# Redesigning an antibody Fv against an OmpA family protein

The target is a bacterial OmpA family protein, shown here perhaps as a single domain. Target sequence: MAIKVQGYPGSRVVIDGHTDSVGSKEYNQELSVNRAKAVRDYFLTIENLINFQIEIHGYGESQPIAPNETEEGREKNRRVEIIIVP

The binder is an antibody Fv made of a VH and a VL chain. Starting design: VH: QVQLVQSGGEVKKPGASVKVSCKASGYNLGEYTVSWVRQAPGQGLEWMGWILAELGFKKYAQKVQGRVSMTIDTHTSTANMELRSLRSDDTAVYYCAKGSSPDQGEIFSDPMGVWGQGTTVTVSS VL: DVVMTQSPLSLPVTLGQPASISCRSSQSLLNPLGINLLSWFQQRPGQSPRRLIYKASTRASGVPDRFSGSGSGTDFTLKISRVEAEDVGVYYCMQGLRSPFTFGGGTKVEIK

Here is the predicted structure of the unmutated complex.
């Protein structure tokens, strides 16, 4: 996943973690939060986004974008979404 | 049981390329950061870059930017680093190192916990 | 780039005595979560580096308790409470706060 952040300093960055349905809902909730934290760490360390307001959320498996019945669908659900709010 | 085993040493001429392989066993390679560090003879350690396949992240040190490529092959459990347009000052031991997983939430606070044995690359005319 | 400065460059020690190595960074290594992104590595002669300490003071698994790390911000210390023969080698600090990640110049520990 290539991550590009475009916006003005002071923009709000929202990072939403998601999982597929494999594993317990409780495990997937924690996992989704942890992945969002990891993406925040990447932005702070590599992209130097210290002038942005960064929010993170984990949604576990509750927000699928594809069927969890196929490996292709599960791969699409295993994602981190990044939203720049000016 | 976690191990990183690197490809054998190489002798190259200036202008050539080298590919150093790092085969992981005992864990899922794509789920953890892999760093590449080199050490010129008699010198200290120099970070070259890192890659995290799970999230699609990679970053190269500016000194080697444009000449280096880092990839992960999850099928063969192998991390690869290719350095092109070799110069004599690229002579070094090249190491791969396993770091953290994004599943643990902090990818830079637990770096380079397991190292490969090193691959000696000698660039001479 | 964050500059990491180690002292001393060479540290002759007597077996069984303590040793102390200093590492200073050109900027604070505290991340926004209050974690110091400072690691210590040992490289024995002819071997790959081995991580001893991360997050400034967390001992890595399998590292003897005679090794300890301390410090915060810009000043960090690695201590060996009682030096053993196997502790001979070069010790490096490394910052993981900002790309490019950078190492100190190394401290060579020898038995005198």
């Amino acid at each position: 996943m290539a991550i590009k952040v475009q916006g003005y300093p002071g923009s709000r960055v929202v990072i939403d973690g998601h999982t597929d349905s494999v594993g317990s809902k409780e495990y997937n909730q924690e996992l989704s939060v942890n992945r969002a934290k990891a993406v925040r760490d990447y932005f702070l360390t590599i992209e130097n986004l210290i002038n942005f307001q960064i929010e993170i959320h984990g949604y576990g498996e509750s927000q699928p974008i594809a069927p969890n019945e196929t490996e292709e669908g599960r791969e699409k659900n295993r994602r981190v979404e990044i939203i720049i709010v000016p | 049981q976690v191990q990183l085993v690197q490809s054998g040493g190489e002798v190259k001429k200036p202008g050539a390329s080298v590919k150093v392989s790092c085969k992981a066993s005992g864990y899922n390679l794509g789920e953890y950061t892999v760093s590449w560090v080199r050490q010129a003879p008699g010198q200290g350690l120099e970070w070259m870059g890192w890659i995290l396949a799970e999230l699609g992240f990679k970053k190269y040190a500016q000194k080697v930017q444009g000449r280096v490529s880092m990839t992960i092959d999850t099928h063969t459990s192998t991390a690869n680093m290719e350095l092109r347009s070799l110069r004599s000052d690229d002579t070094a031991v090249y190491y791969c190192a396993k770091g953290s997983s994004p599943d643990q939430g902090e990818i830079f606070s637990d770096p380079m916990g397991v190292w490969g044995q090193g691959t000696t690359v000698t660039v001479s005319s | 780039d964050v500059v990491m400065t180690q002292s001393p460059l060479s540290l002759p020690v007597t077996l069984g005595q303590p040793a102390s190595i200093s590492c200073r960074s050109s900027q604070s290594l505290l991340n926004p979560l209050g974690i110091n992104l400072l690691s210590w590595f040992q490289q024995r002669p002819g071997q790959s580096p081995r991580r001893l300490i991360y997050k400034a003071s967390t001992r890595a698994s399998g590292v003897p308790d005679r090794f300890s790390g301390s410090g915060s911000g810009t000043d960090f210390t690695l201590k060996i409470s009682r030096v053993e023969a196997e502790d001979v080698g070069v010790y490096y600090c490394m910052q993981g706060l900002r790309s490019p990640f950078t190492f100190g110049g190394g401290t060579k520990v020898e038995i005198k």

Residues are numbered sequentially along each chain, not by an antibody scheme. All structures and binding outcomes described here come from a structure prediction model; none is measured.

The site is largely helical, running from L31 to I46 of the target. It mixes positive charge (R35, R40), a nonpolar strip (A38, V39, Y42, I46) and the polar or acidic T45 and D41. In the starting model, VH CDR-H2 places F57 on I3, V39 and Y42, and E54 in a salt bridge with R35. In CDR-H3, D103 also pairs with R35, while F108 covers D41, Y42, T45 and I46. The VL lies over the L44–T45 end. This design is the first parent sequence.

Trial 1. The changes are G56A and F57Y in CDR-H2 and G105S in CDR-H3, all in VH. Together they are expected to reduce affinity strongly, and the parent sequence stays. In the parent, F57 sits on I3, V39 and Y42, while G56 and G105 only skim the target. The variant has no reliably placed interface, so its contacts cannot explain the result. One inference is that tyrosine's added hydroxyl suits this mostly nonpolar patch poorly, but the three changes are not separated.

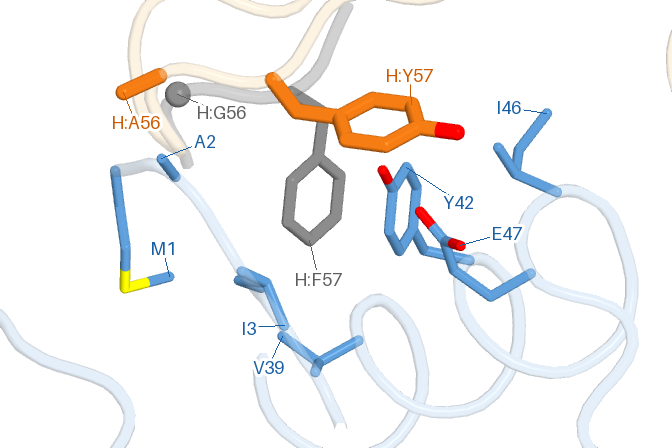
VH F57Y and G56A near target residues I3, V39, Y42 and I46, laid onto the earlier design's pose, with old side chains gray, new ones orange and target residues blue. Only one of the repeated predictions is pictured each time, with dashes for its possible hydrogen bonds; only those that persist from model to model count as bonds in the text.

Trial 2. VH changes again at three positions: F57W in CDR-H2, with P102V and D103S in CDR-H3. The calculation disfavors the set, and the parent sequence is kept. D103 had paired with R35, rested on L31 and bonded through its backbone to N34; P102 lay loosely near N34, R35 and A38. The model again gives no dependable placement. Serine's lack of negative charge opposite R35 may contribute, though either of the other changes could matter as much.

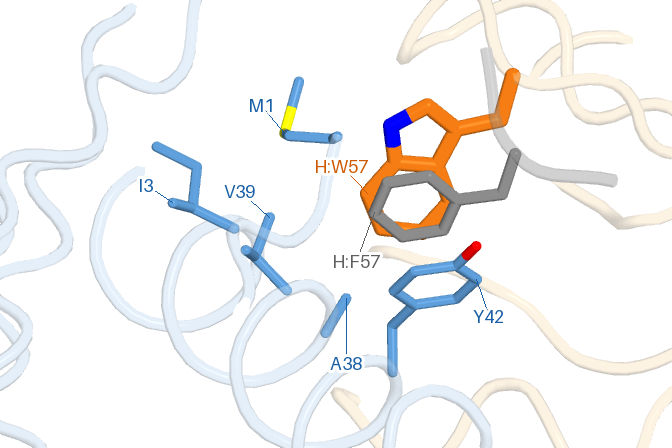
VH F57W near target residues I3, A38, V39 and Y42.

Trial 3. F108L in CDR-H3 of VH is combined with L33D in CDR-L1 of VL. The pair is favored by the calculation and becomes the new parent sequence. L108 keeps its packing on D41 and T45 but gives up Y42 and I46. On the other chain, L33 had only grazed R40, whereas D33 forms a salt bridge with it. Contacts from W50 and K59 to I46, and from the L55 backbone to M1, disappear. The likeliest inference is that opposite charge at R40 helps, but the share owed to F108L is unknown.

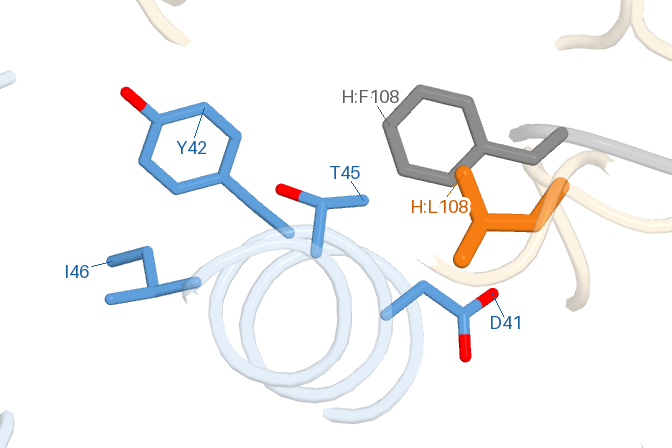
VH F108L near target residues D41, Y42, T45 and I46.

Trial 4. The changes are G105N in VH CDR-H3 and R98H in VL CDR-L3. This pair is expected to reduce affinity, so neither is carried forward. R98 lies lightly against L44, T45 and I50 in the parent; H98 has no lasting contact. N105 stays near N34 but loses its proximity to K37 and D41. D33 of VL gains a salt bridge with K37, while D103 of VH loses its backbone bond to N34. Histidine's shorter reach is a plausible inference for the loss at position 98.

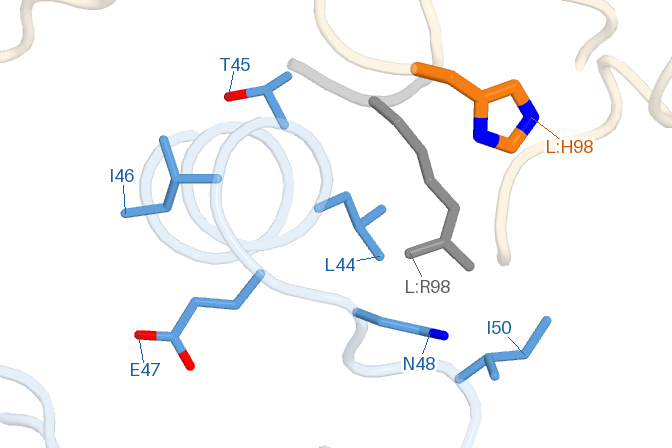
VL R98H near target residues L44, T45, N48 and I50.

Trial 5. P102V in VH CDR-H3 joins N31L and D33E in VL CDR-L1. The calculation sees essentially no difference in affinity, and the parent sequence remains. V102 sits more loosely on A38 than P102 did, and L31 of VL shifts from the edge of R40 to that of L44. E33 preserves the salt bridge with R40, probably because glutamate carries the same charge as aspartate. Elsewhere, K59 and I107 of VH gain packing on I46 and Y42, while P32 of VL lets go of L44.

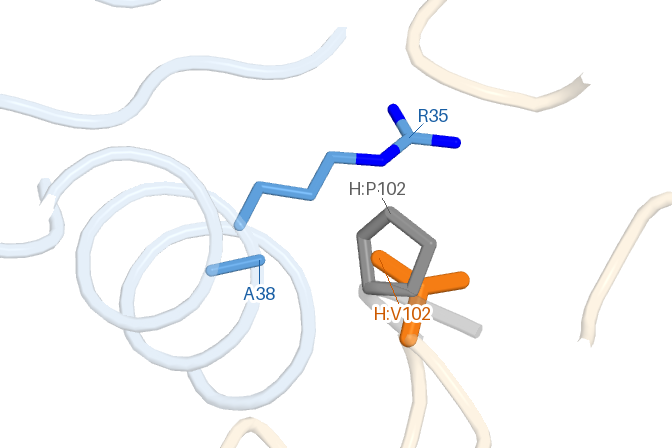
VH P102V near target residues R35 and A38.

Trial 6. Two CDR-H3 changes in VH, D103N and I107L, accompany D33F in VL CDR-L1. Affinity is expected to fall, and the parent sequence stands. N103 still rests on L31 and keeps its backbone bond to N34, but the salt bridge with R35 becomes an ordinary hydrogen bond. F33 lies against R40 without pairing with its charge. L107 keeps A38 and trades D41 for Y42. The inference is that losing two negative charges opposite arginines costs more than the remaining packing returns.

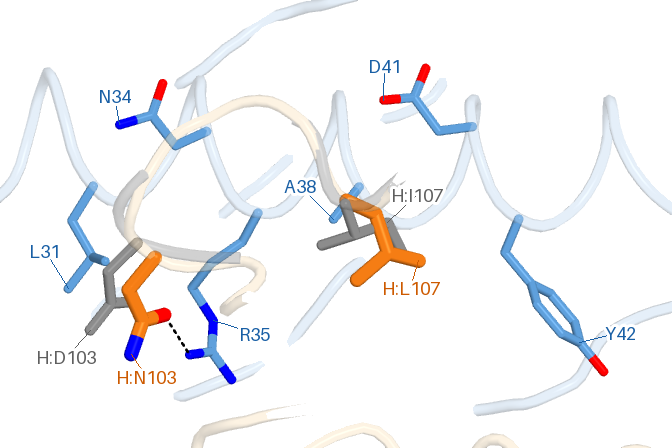
VH D103N and I107L near target residues L31, N34, R35, A38, D41 and Y42.

Trial 7. The changes are L55Q in VH CDR-H2 and S99D in VL CDR-L3. They are strongly disfavored by the calculation, leaving the parent sequence in place. L55 lies lightly beside M1, A38 and V39, and S99 pairs backbone to backbone with T45. With the variant's interface not reliably modelled, its contacts offer no explanation. Polar glutamine beside nonpolar neighbors is one possible cause; the new charge at position 99 is not tested separately.

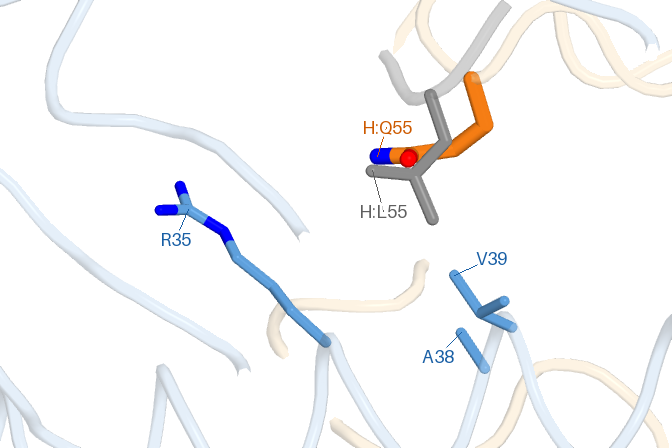
VH L55Q near target residues R35, A38 and V39.

Trial 8. G56H in CDR-H2 comes with G105Y and L108Y in CDR-H3, all in VH. The trio is expected to reduce affinity and is not kept. H56 does no more than G56, a light touch on M1. Y105 gains real packing on N34, but Y108 gives up D41 and T45 for a passing contact with A38, and I107 also leaves D41. D33 of VL adds a salt bridge with K37. Perhaps two bulky rings crowd CDR-H3, though the trial does not isolate either.

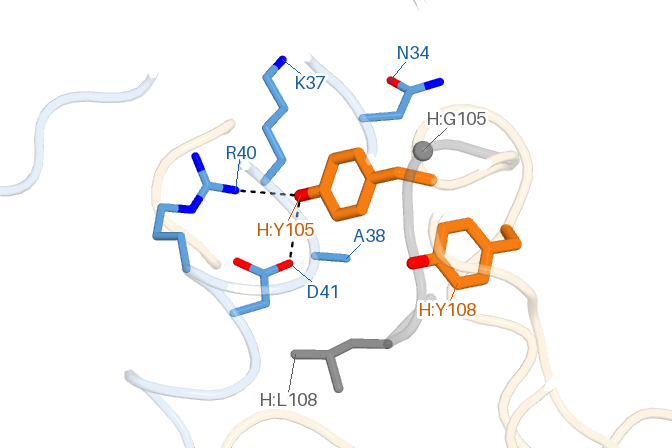
VH L108Y and G105Y near target residues N34, K37, A38, R40 and D41, with the old binder laid onto the new pose.

Trial 9. L108K in VH CDR-H3 is tried with L97V in VL CDR-L3. The calculation disfavors this pair, and the parent sequence holds. K108 still covers D41 and T45, and its side chain adds a hydrogen bond to the backbone of D41. V97 keeps the same light contact with L44 and T45 as L97. D33 of VL gains K37 as a partner, while I107 of VH loses D41. On balance, these contacts do not explain the poorer prediction.

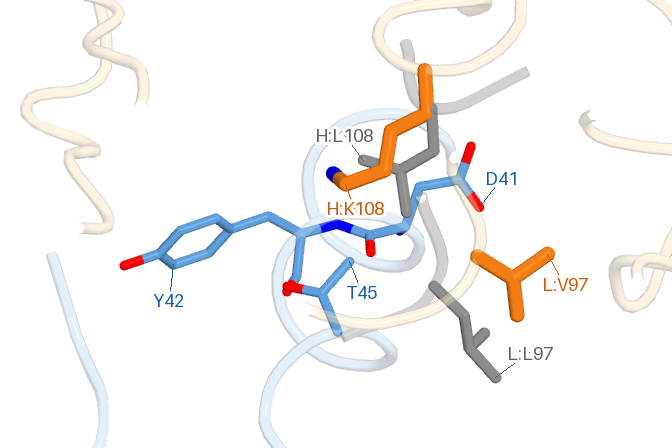
VH L108K and VL L97V near target residues D41, Y42 and T45.

Trial 10. L55F in VH CDR-H2 is combined with N31H in CDR-L1 and S99A in CDR-L3 of VL. Together they are expected to enhance affinity, and all three enter the new parent sequence. F55 packs on R35 and V39, where L55 made only slight contact. H31 hydrogen-bonds to D41 and packs on it, while A99 retains the backbone pairing with T45 and adds packing there. K59 and I107 of VH also gain I46 and Y42. Phenylalanine's larger surface plausibly helps, but credit cannot be divided among the three.

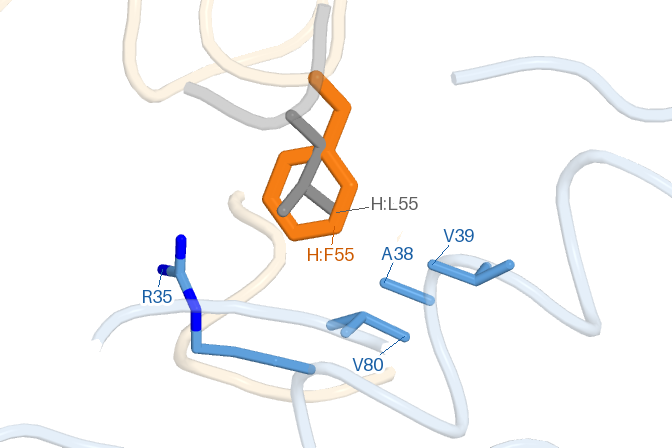
VH L55F near target residues R35, A38, V39 and V80.

Trial 11. Both changes, E54W and K58M, fall in VH CDR-H2. The calculation disfavors them, so the parent sequence is unchanged. E54 forms a salt bridge with R35; W54 only packs against that arginine. Position 58 bonds to Y42 through its backbone, and this survives with methionine. The loss of negative charge opposite R35 is the more visible difference and a reasonable inference for the result.

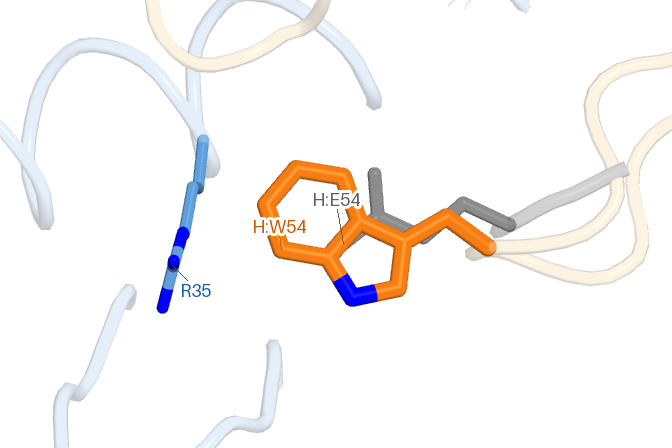
VH E54W near target residue R35.

Trial 12. L108Y in VH CDR-H3 is paired with D33T in VL CDR-L1. A large loss of affinity is expected, and neither change is retained. Y108 keeps its packing on D41 and T45 and even gains a hydrogen bond to T45. T33, however, has only a loose contact with R40 in place of a salt bridge. The D103–R35 salt bridge and the packing of H31 on D41 vanish too. Weaker charge pairing with the two arginines is the likely inference.

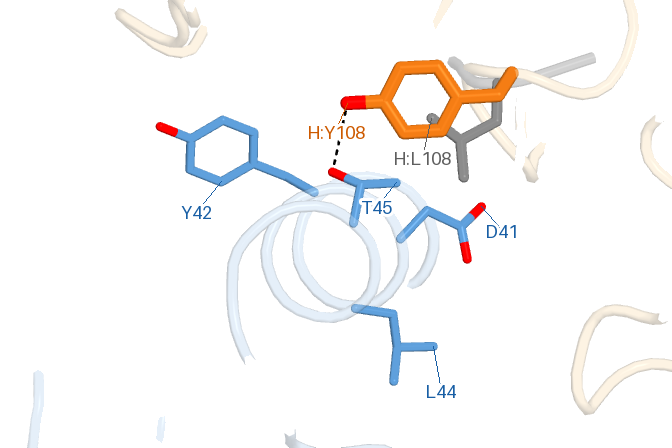
VH L108Y near target residues D41, Y42, L44 and T45.

Trial 13. The changes are F55I in VH CDR-H2 and D33G in VL CDR-L1. The pair is expected to reduce affinity, and the parent sequence is retained. I55 gives up the packing on R35 and V39 for slight contact with M1 and A38. G33 has no side chain to pair with R40 and makes no lasting contact. I107 gains a backbone bond to D41, but W50 leaves Y42 and H31 stops packing on D41. Lost charge at position 33 is a plausible cause, alongside the smaller side chain at 55.

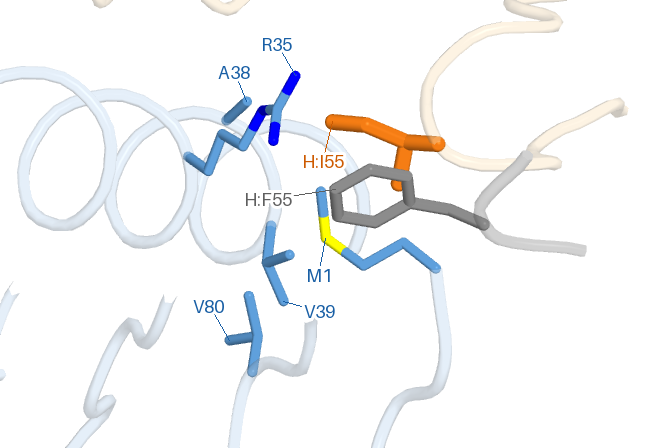
VH F55I near target residues M1, R35, A38, V39 and V80.

Trial 14. E54K in VH CDR-H2 is tested with R98Q in VL CDR-L3. The calculation disfavors the combination, which is set aside. K54 places a positive charge close to R35, where E54 had formed a salt bridge. Q98 packs on N48 but loses the hydrogen bond that the R98 side chain makes to the backbone of L44. Repulsion between like charges is a sound inference, though the change at position 98 may add to the loss.

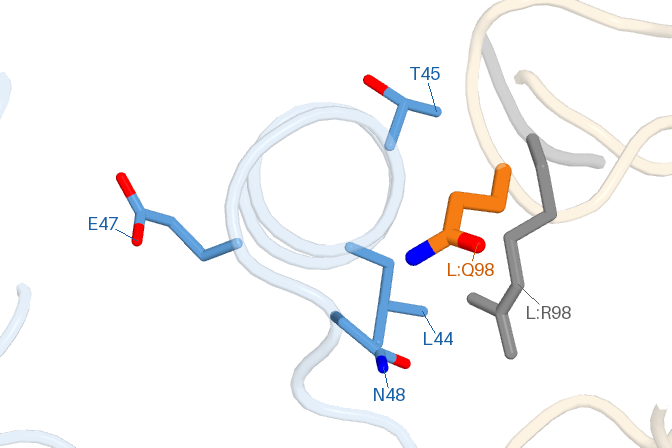
VL R98Q near target residues L44, T45, E47 and N48.

Trial 15. I107M and P111G both lie in VH CDR-H3. The pair is favored by the calculation and is carried forward. M107 makes less contact than I107, keeping only a light touch on D41, and position 111 is away from the target before and after. F57 gains A38, while L108 exchanges T45 for Y42. Against that, W50 loses Y42 and D103 loses its backbone bond to N34. These mixed contacts do not clearly explain the gain, nor show which change matters.

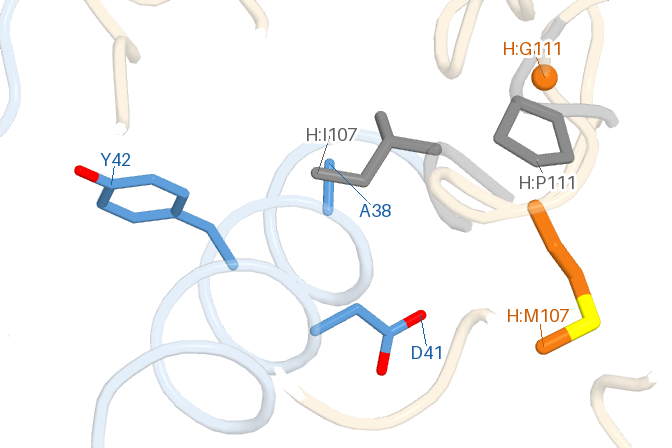
VH I107M and P111G near target residues A38, D41 and Y42.

The overall best is the sequence from trial 15, predicted to bind far better than the starting design. It carries L55F, I107M, F108L and P111G in VH, and N31H, L33D and S99A in VL. Final design: VH: QVQLVQSGGEVKKPGASVKVSCKASGYNLGEYTVSWVRQAPGQGLEWMGWILAEFGFKKYAQKVQGRVSMTIDTHTSTANMELRSLRSDDTAVYYCAKGSSPDQGEMLSDGMGVWGQGTTVTVSS VL: DVVMTQSPLSLPVTLGQPASISCRSSQSLLHPDGINLLSWFQQRPGQSPRRLIYKASTRASGVPDRFSGSGSGTDFTLKISRVEAEDVGVYYCMQGLRAPFTFGGGTKVEIK

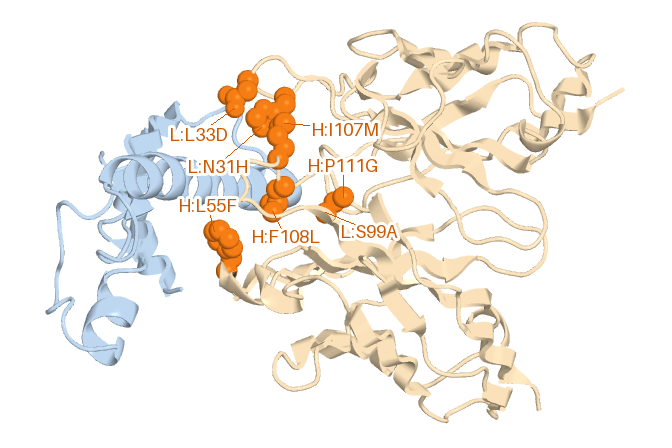
The whole final complex, with the target pale blue, the binder pale orange and the side chains that differ from the start shown as orange spheres.

What the predictions favor against this target is, first, negative charge facing its arginines. At VL position 33, aspartate and glutamate both pair with R40 and score alike, whereas every trial putting phenylalanine, threonine or glycine there does worse. VH D103 pairs with R35, and its two replacements, serine and asparagine, both appear in disfavored sets. E54 is also best left acidic, as tryptophan and lysine both accompany losses, although its salt bridge is absent from the final model.

Second comes nonpolar surface over A38, V39 and Y42. F57 fills this role, and neither tyrosine nor tryptophan is supported there. At VH position 55, phenylalanine appears in the favored set, while glutamine and isoleucine appear in disfavored ones. Leucine at 108 outlasts tyrosine and lysine, even where those add hydrogen bonds.

Third, the VL should keep its hold on the L44–T45 end: R98 through its side chain, A99 through its backbone, and P32 and F101 by packing. H31 adds contact with D41.

The advice is to avoid removing acidic groups near R35 or R40, placing positive charge at VH 54, or shortening R98. Substituting G105 also looks unpromising, but every such trial includes other changes. That caution applies widely, since no change was tested alone.